# Mutating a minibinder against a DUF357 domain-containing protein

The target, a DUF357 domain-containing protein: MDEKTRIEKDIIMFEENIKHINKKMLTNRQKKIVELASQYYEDTKYYTKKKDYFTAFGCVNYAHGLLDVILQTTTQRDEPYES

The starting binder, 94 residues long: PPLSREEQIDALASILAEDPSLLFKVAQAFLRIILEASEDGSGEYFAERAFEAIDRRLDEETRIELGAFLARFLKNYFGDAEAARRILERILRQ

Predicted complex (target, then binder):
């Protein structure tokens, strides 16, 4: 799998995972973390369009990492990385 | 002589401890070191060395962000869910 295809798969996965966040149940700090994750997700799309796949790959992994913290902390997953 | 990968990782963690505004730049530098190390099969080793360097030096919030980044990268690029889980569990312990 090439870098672009991997990044596009990770973009789709982020879009799916964020739909399952119940923002009403988050603290203000957790809401800010989700907002930061979403900014890195948008940056991922920007750098992918520019063919800067190294930066895009960093951004998308950073975005997912932030989302993983929220999902694990709010007990929305029994086991991390079950995707 | 150029710095070893371990020396580069330690230096980056120390730089970040002194200037937290460099967080994403350091994350990217770790990513470059780890991807280069993957060419000789040592990428996972250096991903874990990077985590140990930040775990030893950085405040809880920075450690959580970079640890989560490294954990997701370990899972995503290397498929190493066990290493990723260990790191995630480590950073979420209070």
């Amino acid at each position: 799998m090439d870098e672009k295809t991997r990044i596009e798969k990770d973009i789709i996965m982020f879009e799916e995972n964020i739909k399952h966040i119940n923002k009403k149940m988050l603290t203000n700090r957790q809401k800010k973390i989700v907002e930061l994750a979403s900014q890195y997700y948008e940056d991922t799309k920007y750098y992918t369009k520019k063919k800067d796949y190294f930066t895009a790959f960093g951004c998308v992994n950073y975005a997912h990492g932030l989302l993983d913290v929220i999902l694990q902390t709010t007990t929305q997953r029994d086991e991390p990385y079950e995707s | 002589p150029p710095l070893s990968r371990e020396e580069q990782i330690d230096a980056l963690a120390s730089i970040l401890a002194e200037d937290p505004s460099l967080l994403f730049k350091v994350a990217q530098a770790f990513l470059r070191i780890i991807l280069e190390a993957s060419e000789d099969g040592s990428g996972e080793y250096f991903a874990e060395r990077a985590f140990e360097a930040i775990d030893r030096r950085l405040d809880e919030e920075t450690r959580i962000e970079l640890g989560a980044f490294l954990a997701r990268f370990l899972k995503n690029y290397f498929g190493d869910a066990e290493a990723a889980r260990r790191i995630l569990e480590r950073i979420l312990r209070q």

The site is a helical surface of the target, centred on the stretch from F54 to Q72. It combines aromatic residues (F54, F57, Y62), glycines (G58, G65) and aliphatic residues (L66, V69) with polar ones such as N61 and D68. Charged R6, D10 and R29 lie nearby. The binder meets this surface with its helices 2, 4 and 5.

Every structure and outcome here is computed, and none comes from an experiment. Each candidate is made from the current lead, initially the starting binder, and compared with it. Mutations always refer to the binder.

Candidate 1. The predicted effect of Q28M and L31A on binding is strongly negative. In the current lead, both helix 2 residues rest against the target's F54, and L31 also reaches target F57. Alanine would remove much of that hydrophobic cover, but the candidate cannot be placed reliably on the target, and either mutation could be responsible.

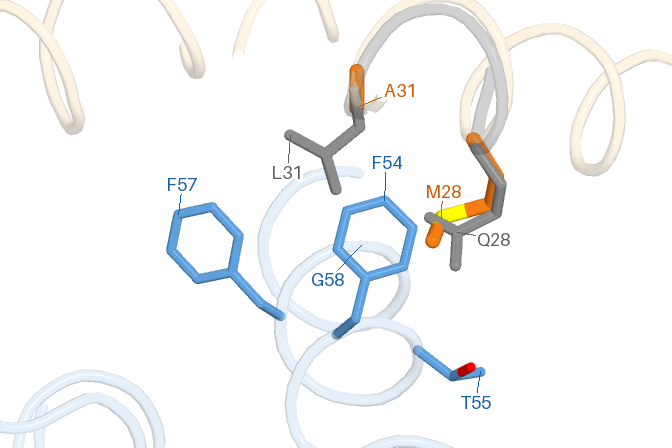
Q28M and L31A beside target F54, T55, F57 and G58, with old side chains in gray, new ones in orange and target residues in blue. The close-ups each come from a single predicted structure, whose polar contacts are dashed; some don't hold up in repeat predictions, and the text doesn't count them.

Candidate 2. Helix 4 takes A68P and K75S, and the modelled outcome is a steep decline in binding. Binder A68 sits against the target's G65, while binder K75 leans on target Y81. No dependable complex emerges. Proline is the natural suspect because it breaks a helix's backbone hydrogen bonding, though serine also gives up lysine's reach.

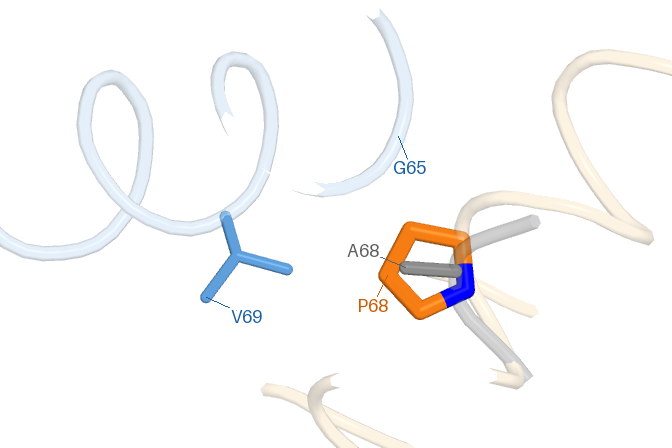
A68P with target G65 and V69.

Candidate 3. After R32K and E65D, the binder is predicted to lose much of its affinity. Both mutations keep their charge, yet the binding mode becomes uncertain. In the lead, R32 lies against target F54, and E65 hydrogen-bonds to target Y62 while touching target L66. Aspartate may be too short to do both jobs, and lysine lacks arginine's flat face for meeting a ring.

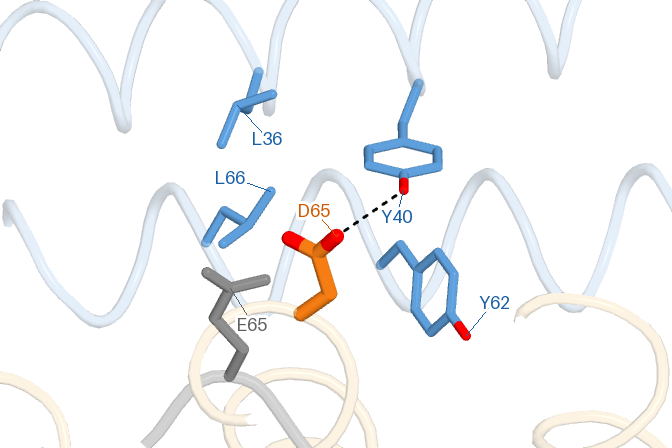
E65D with target L36, Y40, Y62 and L66.

Candidate 4. Together, L35Y, E61Y, A68V and A84D make for a far worse binder in the prediction. They alter the contacts with target F54, R29, G65 and Y81 respectively, and the second removes a salt bridge. Valine may crowd the close approach to the target's glycine, but without a trustworthy structure the causes cannot be separated.

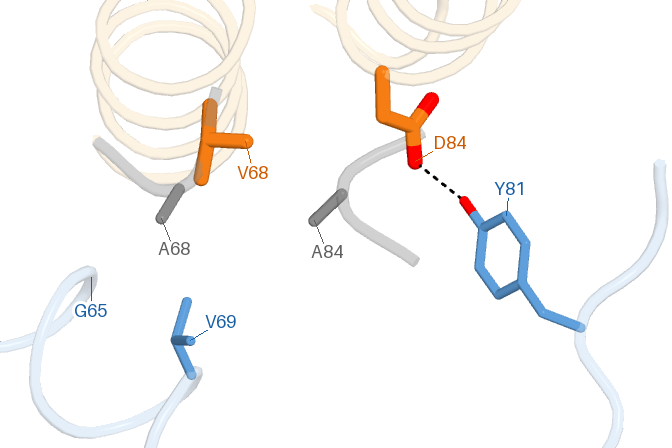
A68V and A84D with target G65, V69 and Y81.

Candidate 5. The computed effect of L66V, F69M, R72Q and F73R is sharply negative, with no settled position on the target. Binder L66 only grazes the site, but F69 covers target G58, N61 and Y62, R72 forms a salt bridge with target D68, and F73 meets target F57 and N61. Losing both rings and the bridge while adding a charge beside F57 may be too much at once.

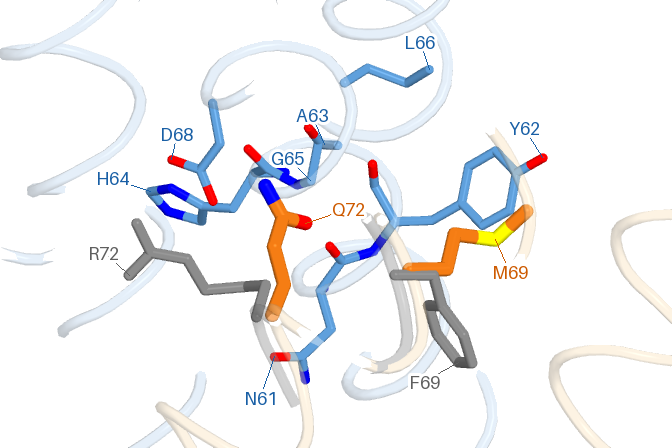
R72Q and F69M, laid onto the lead's pose, with target N61, Y62, H64, G65 and D68.

Candidate 6. With R32K and Y77R, the expected outcome is a large decline, and the complex is again poorly defined. Binder Y77 normally lies against target F57. Arginine would replace that ring with a positive charge near the target's R6, which could be repulsive. R32K was also in candidate 3, so it remains a suspect too.

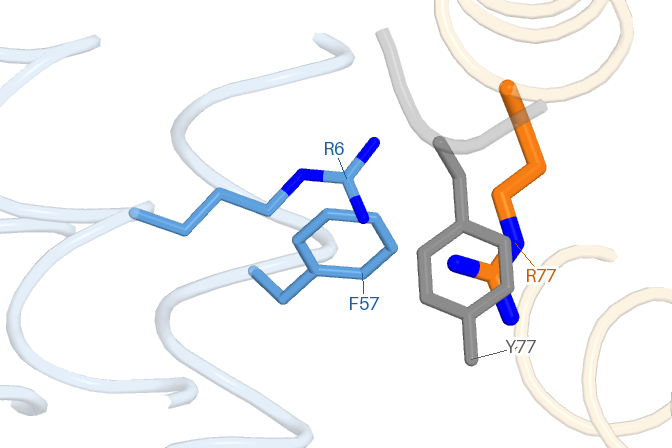
Y77R with target R6 and F57.

Candidate 7. After Q28L and R85Q, the binder shows a predicted gain in affinity. Leucine keeps the contact with target F54 and extends it to target T55, plausibly a better match for this nonpolar patch than glutamine's amide. On helix 5, position 85 gives up its salt bridge with target E79 and its contact with P80, and now brushes target Q72. Binder L92 picks up target T73, while binder R72 and K75 leave target Y81, and R72 escapes the like charge of target R77. The credit cannot be divided, and both mutations enter the current lead.

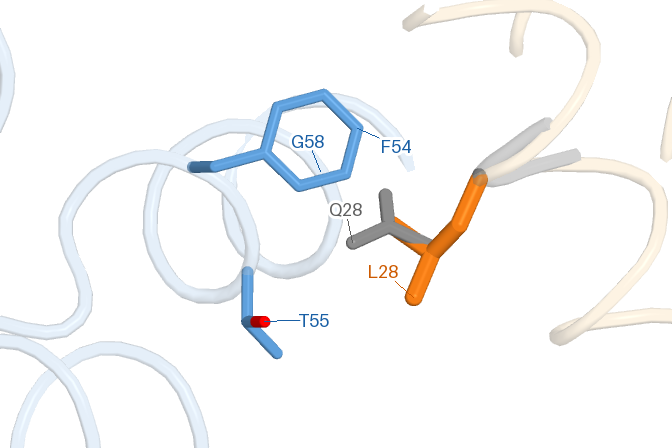
Q28L with target F54, T55 and G58.

Candidate 8. The pair L35F and E65D makes for a much weaker predicted binder, with no reliable bound structure. Phenylalanine adds bulk beside target F54, as tyrosine did in candidate 4. Aspartate again shortens the side chain reaching target Y62 and L66, as in candidate 3. Both recurrences are suggestive, though neither mutation is tested alone.

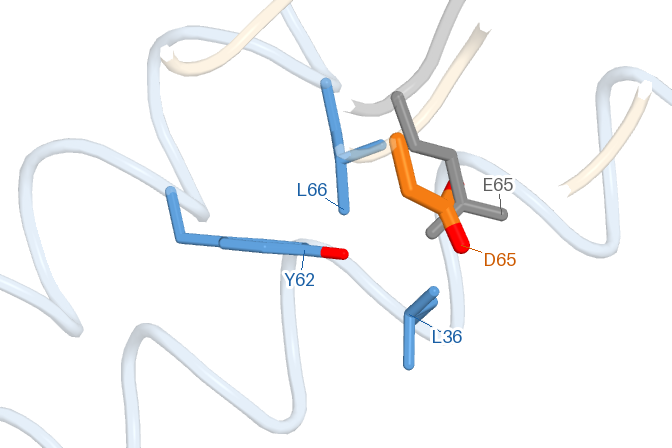
E65D with target L36, Y62 and L66.

Candidate 9. The modelled effect of I64L, E65H, F73L and Y77F, all on helix 4, is positive. Binder L64 stays against target V69, and H65 preserves the hydrogen bond to target Y62 and the contact with L66, so that job needs no negative charge. Binder L73 shifts from target F57 to N61, while F77 touches both F57 and target R6.

Their neighbours adjust too. Binder L31 regains contact with target F57, and R72 trades its salt bridge with target D68 for one with D10. The hydrogen bond to target N61 passes from binder N76 to R72. A better fit around F57 may explain the gain, but no single mutation can claim it. All four carry into the current lead.

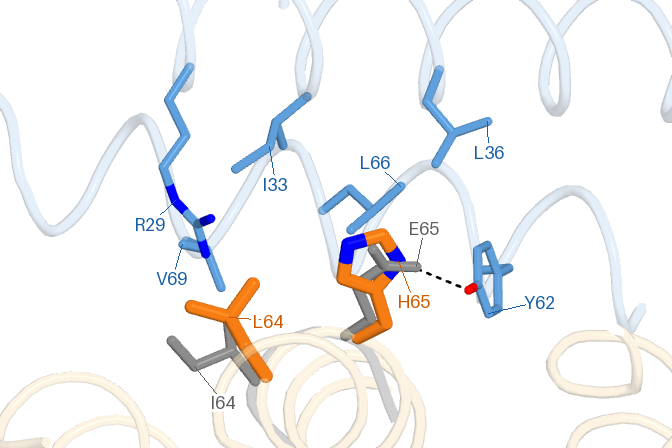
E65H and I64L with target R29, I33, L36, Y62, L66 and V69.

Candidate 10. The binder receives D10E and R72A, and predicted binding is essentially unchanged. Its own position 10, on helix 1, makes no lasting contact either way. Alanine at 72 loses the salt bridge to the target's D10 and the hydrogen bond to target N61, but still touches N61 and H64. New backbone hydrogen bonds from binder F69 and L73 to N61 may compensate. The lead stays as it is.

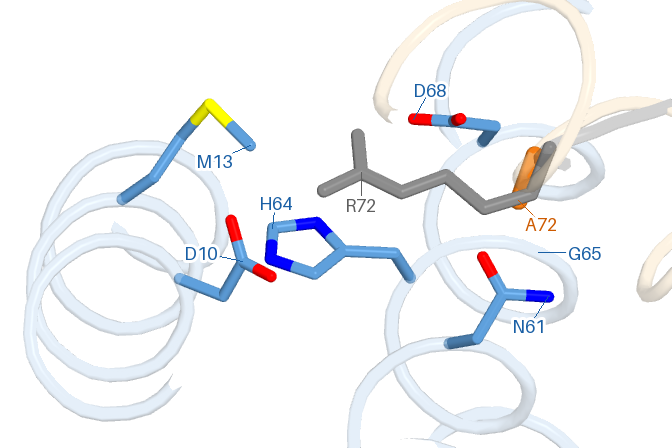
R72A with target D10, N61, H64 and D68.

Candidate 11. After A27S, L31F, Q85D and L92I, computed affinity falls far below the lead's. Binder S27 still touches target Y62, and the larger F31 adds target G58 to F54 and F57. However, binder F24 loses G58, and H65 loses its bond to Y62. On helix 5, D85 lacks the hydrogen bond that Q85 makes to target Q72 in this lead, and I92 swaps target T73 for V69. One reading is that the new ring displaces F24, though any of the mutations may contribute.

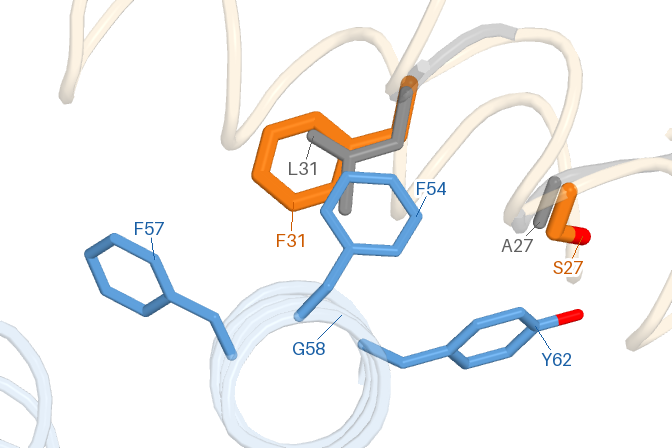
L31F and A27S with target F54, F57, G58 and Y62.

Candidate 12. Combining L35Q, E61Q, F77I and Q85K makes for a roughly unchanged binder in the model. Binder Q35 keeps target F54 but loses F57, I77 keeps F57 but loses target R6, and positions 61 and 85 drift out of contact. The bond from binder H65 to target Y62 also goes, while N76 gains one to target N61. The lost contacts appear dispensable here, and the lead is retained.

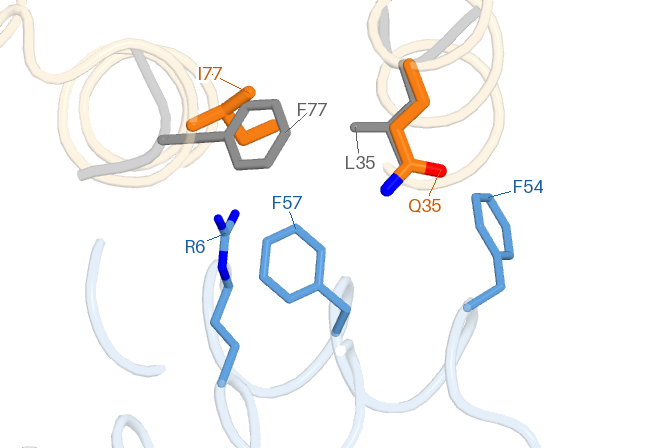
F77I and L35Q with target R6, F54 and F57.

Candidate 13. The predicted effect of L23M and L35V is neutral. Binder position 23 only skims target Y62 with either side chain. Valine at 35 withdraws from target F54 and F57, and binder F77 loses target R6. Position 35 therefore seems to add little to the interface, and neither mutation is kept.

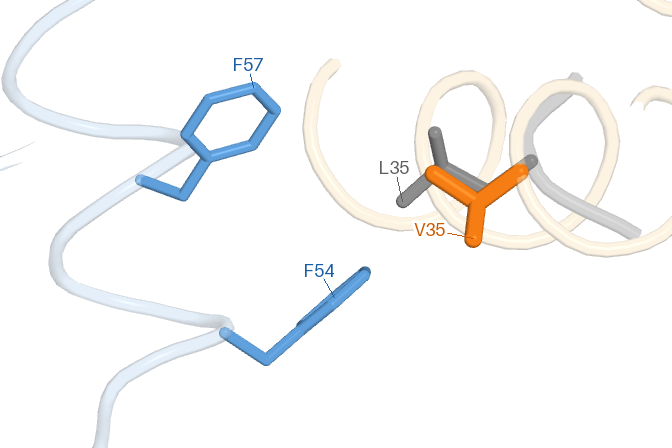
L35V with target F54 and F57.

Candidate 14. Next come L28M and A68N, and the computed outcome is a severe decline. Methionine holds target F54 but exchanges T55 for G58. Asparagine reaches beyond target G65 to D68 and V69 and hydrogen-bonds to target Q72. Meanwhile, binder F24 and F69 both lose target G58, and H65 loses its bond to Y62. A larger residue at 68 may wedge the helices apart, which would fit the proline and valine candidates too. Methionine at 28, shared with candidate 1, cannot be excluded.

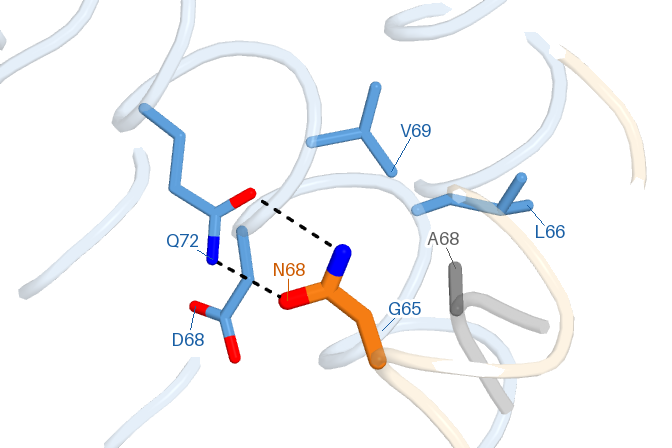
A68N with target G65, L66, D68, V69 and Q72.

Candidate 15. After F69I and E89D, the binder is predicted to match the lead's affinity. Isoleucine retains target Y62 but lets go of G58 and N61. Binder D89 gains a hydrogen bond to target Q72, and R72 drops its bond to target N61 while gaining one to H64 and a salt bridge to D68. These polar gains may offset the lost ring. The lead does not change.

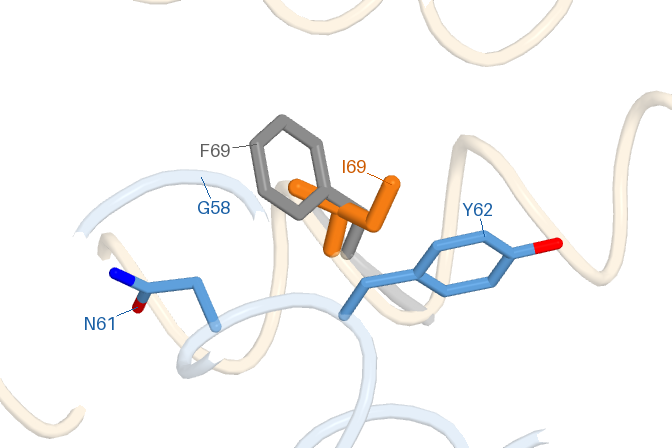
F69I with target G58, N61 and Y62.

Candidate 16. Introducing F24D and L35R makes for a far poorer predicted binder, whose placement is uncertain. In the lead, F24 spreads across target Y40, G58, C59 and Y62. Aspartate would remove that ring and put a charge in a largely nonpolar hollow. Since position 35 has tolerated lost contacts, F24D is the likelier cause, although a bulky arginine beside target F54 and F57 could hurt as well.

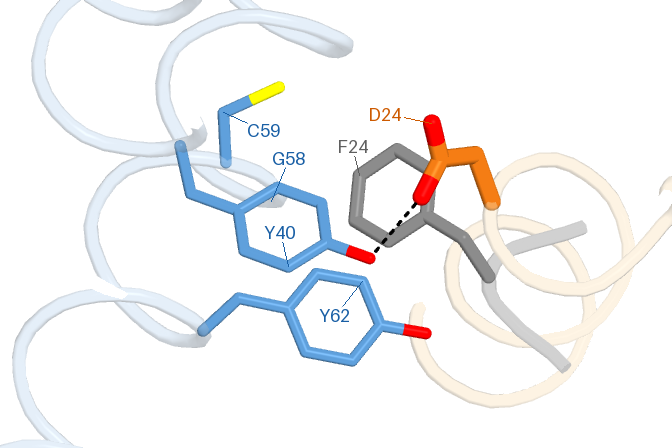
F24D with target Y40, G58, C59 and Y62.

Candidate 17. The expected effect of L64D and F69I is strongly negative, and no convincing complex forms. F69I was tolerated in candidate 15, albeit alongside E89D, which points toward L64D. Binder L64 rests on the target's V69, and a carboxylate there would probably lose water without finding a partner in the valine.

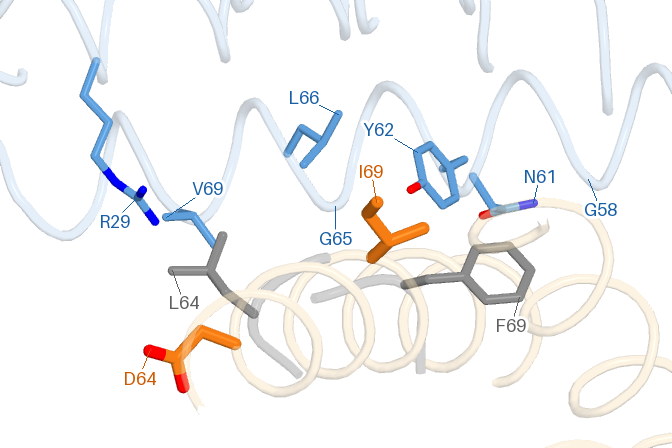
F69I and L64D, laid onto the lead's pose, with target G58, N61, Y62, L66 and V69.

Candidate 18. With L35I, E61D, N76D and F77L, the modelled outcome is no real change. Binder I35 keeps target F54 and L77 keeps target F57, though each loses its other contact. Binder D61 forms a salt bridge with target R29, while D76 sits near the like charge of target D10, and the two effects may cancel. Binder H65 again loses its bond to Y62. The lead stands.

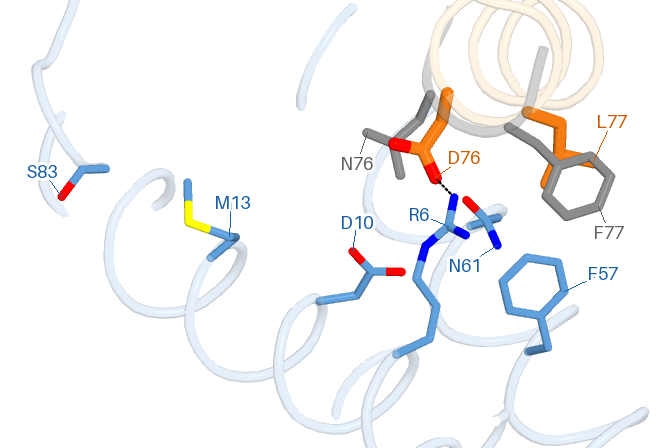
N76D and F77L with target R6, D10, F57 and N61.

Candidate 19. After F77E and L88P, the binder shows a predicted loss in affinity. Glutamate gains a salt bridge with target R6 and still touches F57, but offers that ring a less hydrophobic partner. Proline loses leucine's contact with target Q72 and may distort helix 5. Either could outweigh the new bridge, and neither is carried forward.

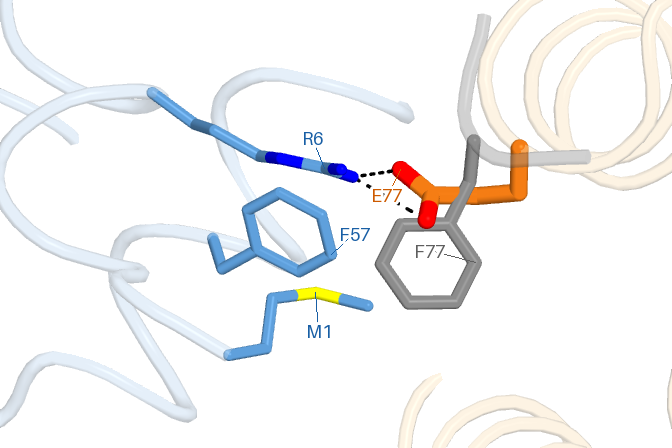
F77E with target M1, R6 and F57.

The best design overall is candidate 9, which carries Q28L, I64L, E65H, F73L, Y77F and R85Q. It is predicted to bind far better than the starting binder, with a confidently modelled interface.

The final sequence: PPLSREEQIDALASILAEDPSLLFKVALAFLRIILEASEDGSGEYFAERAFEAIDRRLDEETRLHLGAFLARLLKNFFGDAEAAQRILERILRQ

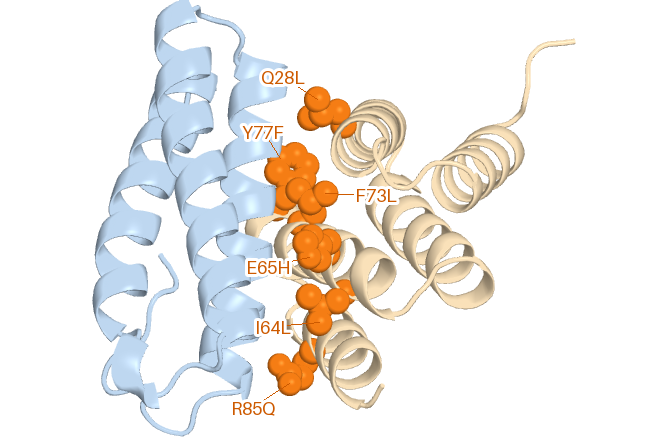
The whole final complex, with the target in pale blue, the binder in pale orange and side chains that differ from the start as orange spheres.

So what does this target want? The predictions favor a close, mostly hydrophobic fit, though every inference comes from mutations made in groups. On the binder's helix 2, that means an aromatic F24 over target Y40, G58, C59 and Y62, a small A27 beside it, and leucines at 28 and 31 around target F54. Arginine is the safer choice at 32. Position 35 accepts modest side chains, while every candidate with a ring or an arginine there fares badly.

On helix 4, they favor a hydrophobic residue at 64 against target V69 and a small alanine at 68 against target G65. Histidine at 65 reaches target Y62 and L66, although its hydrogen bond appears expendable. Positions 69, 73 and 77 are best kept hydrophobic, with phenylalanine or isoleucine at 69, leucine at 73, and phenylalanine, isoleucine or leucine at 77 against target F57. On helix 5, Q85, L88 and L92 gather around target Q72.

The predictions argue against charges at 24, 64 and 77, aspartate at 65, extra bulk at 31 or 68, and proline in the contacting helices. Salt bridges look secondary: the one at 72 can go with little predicted cost, and the candidates that add one do not overtake the lead.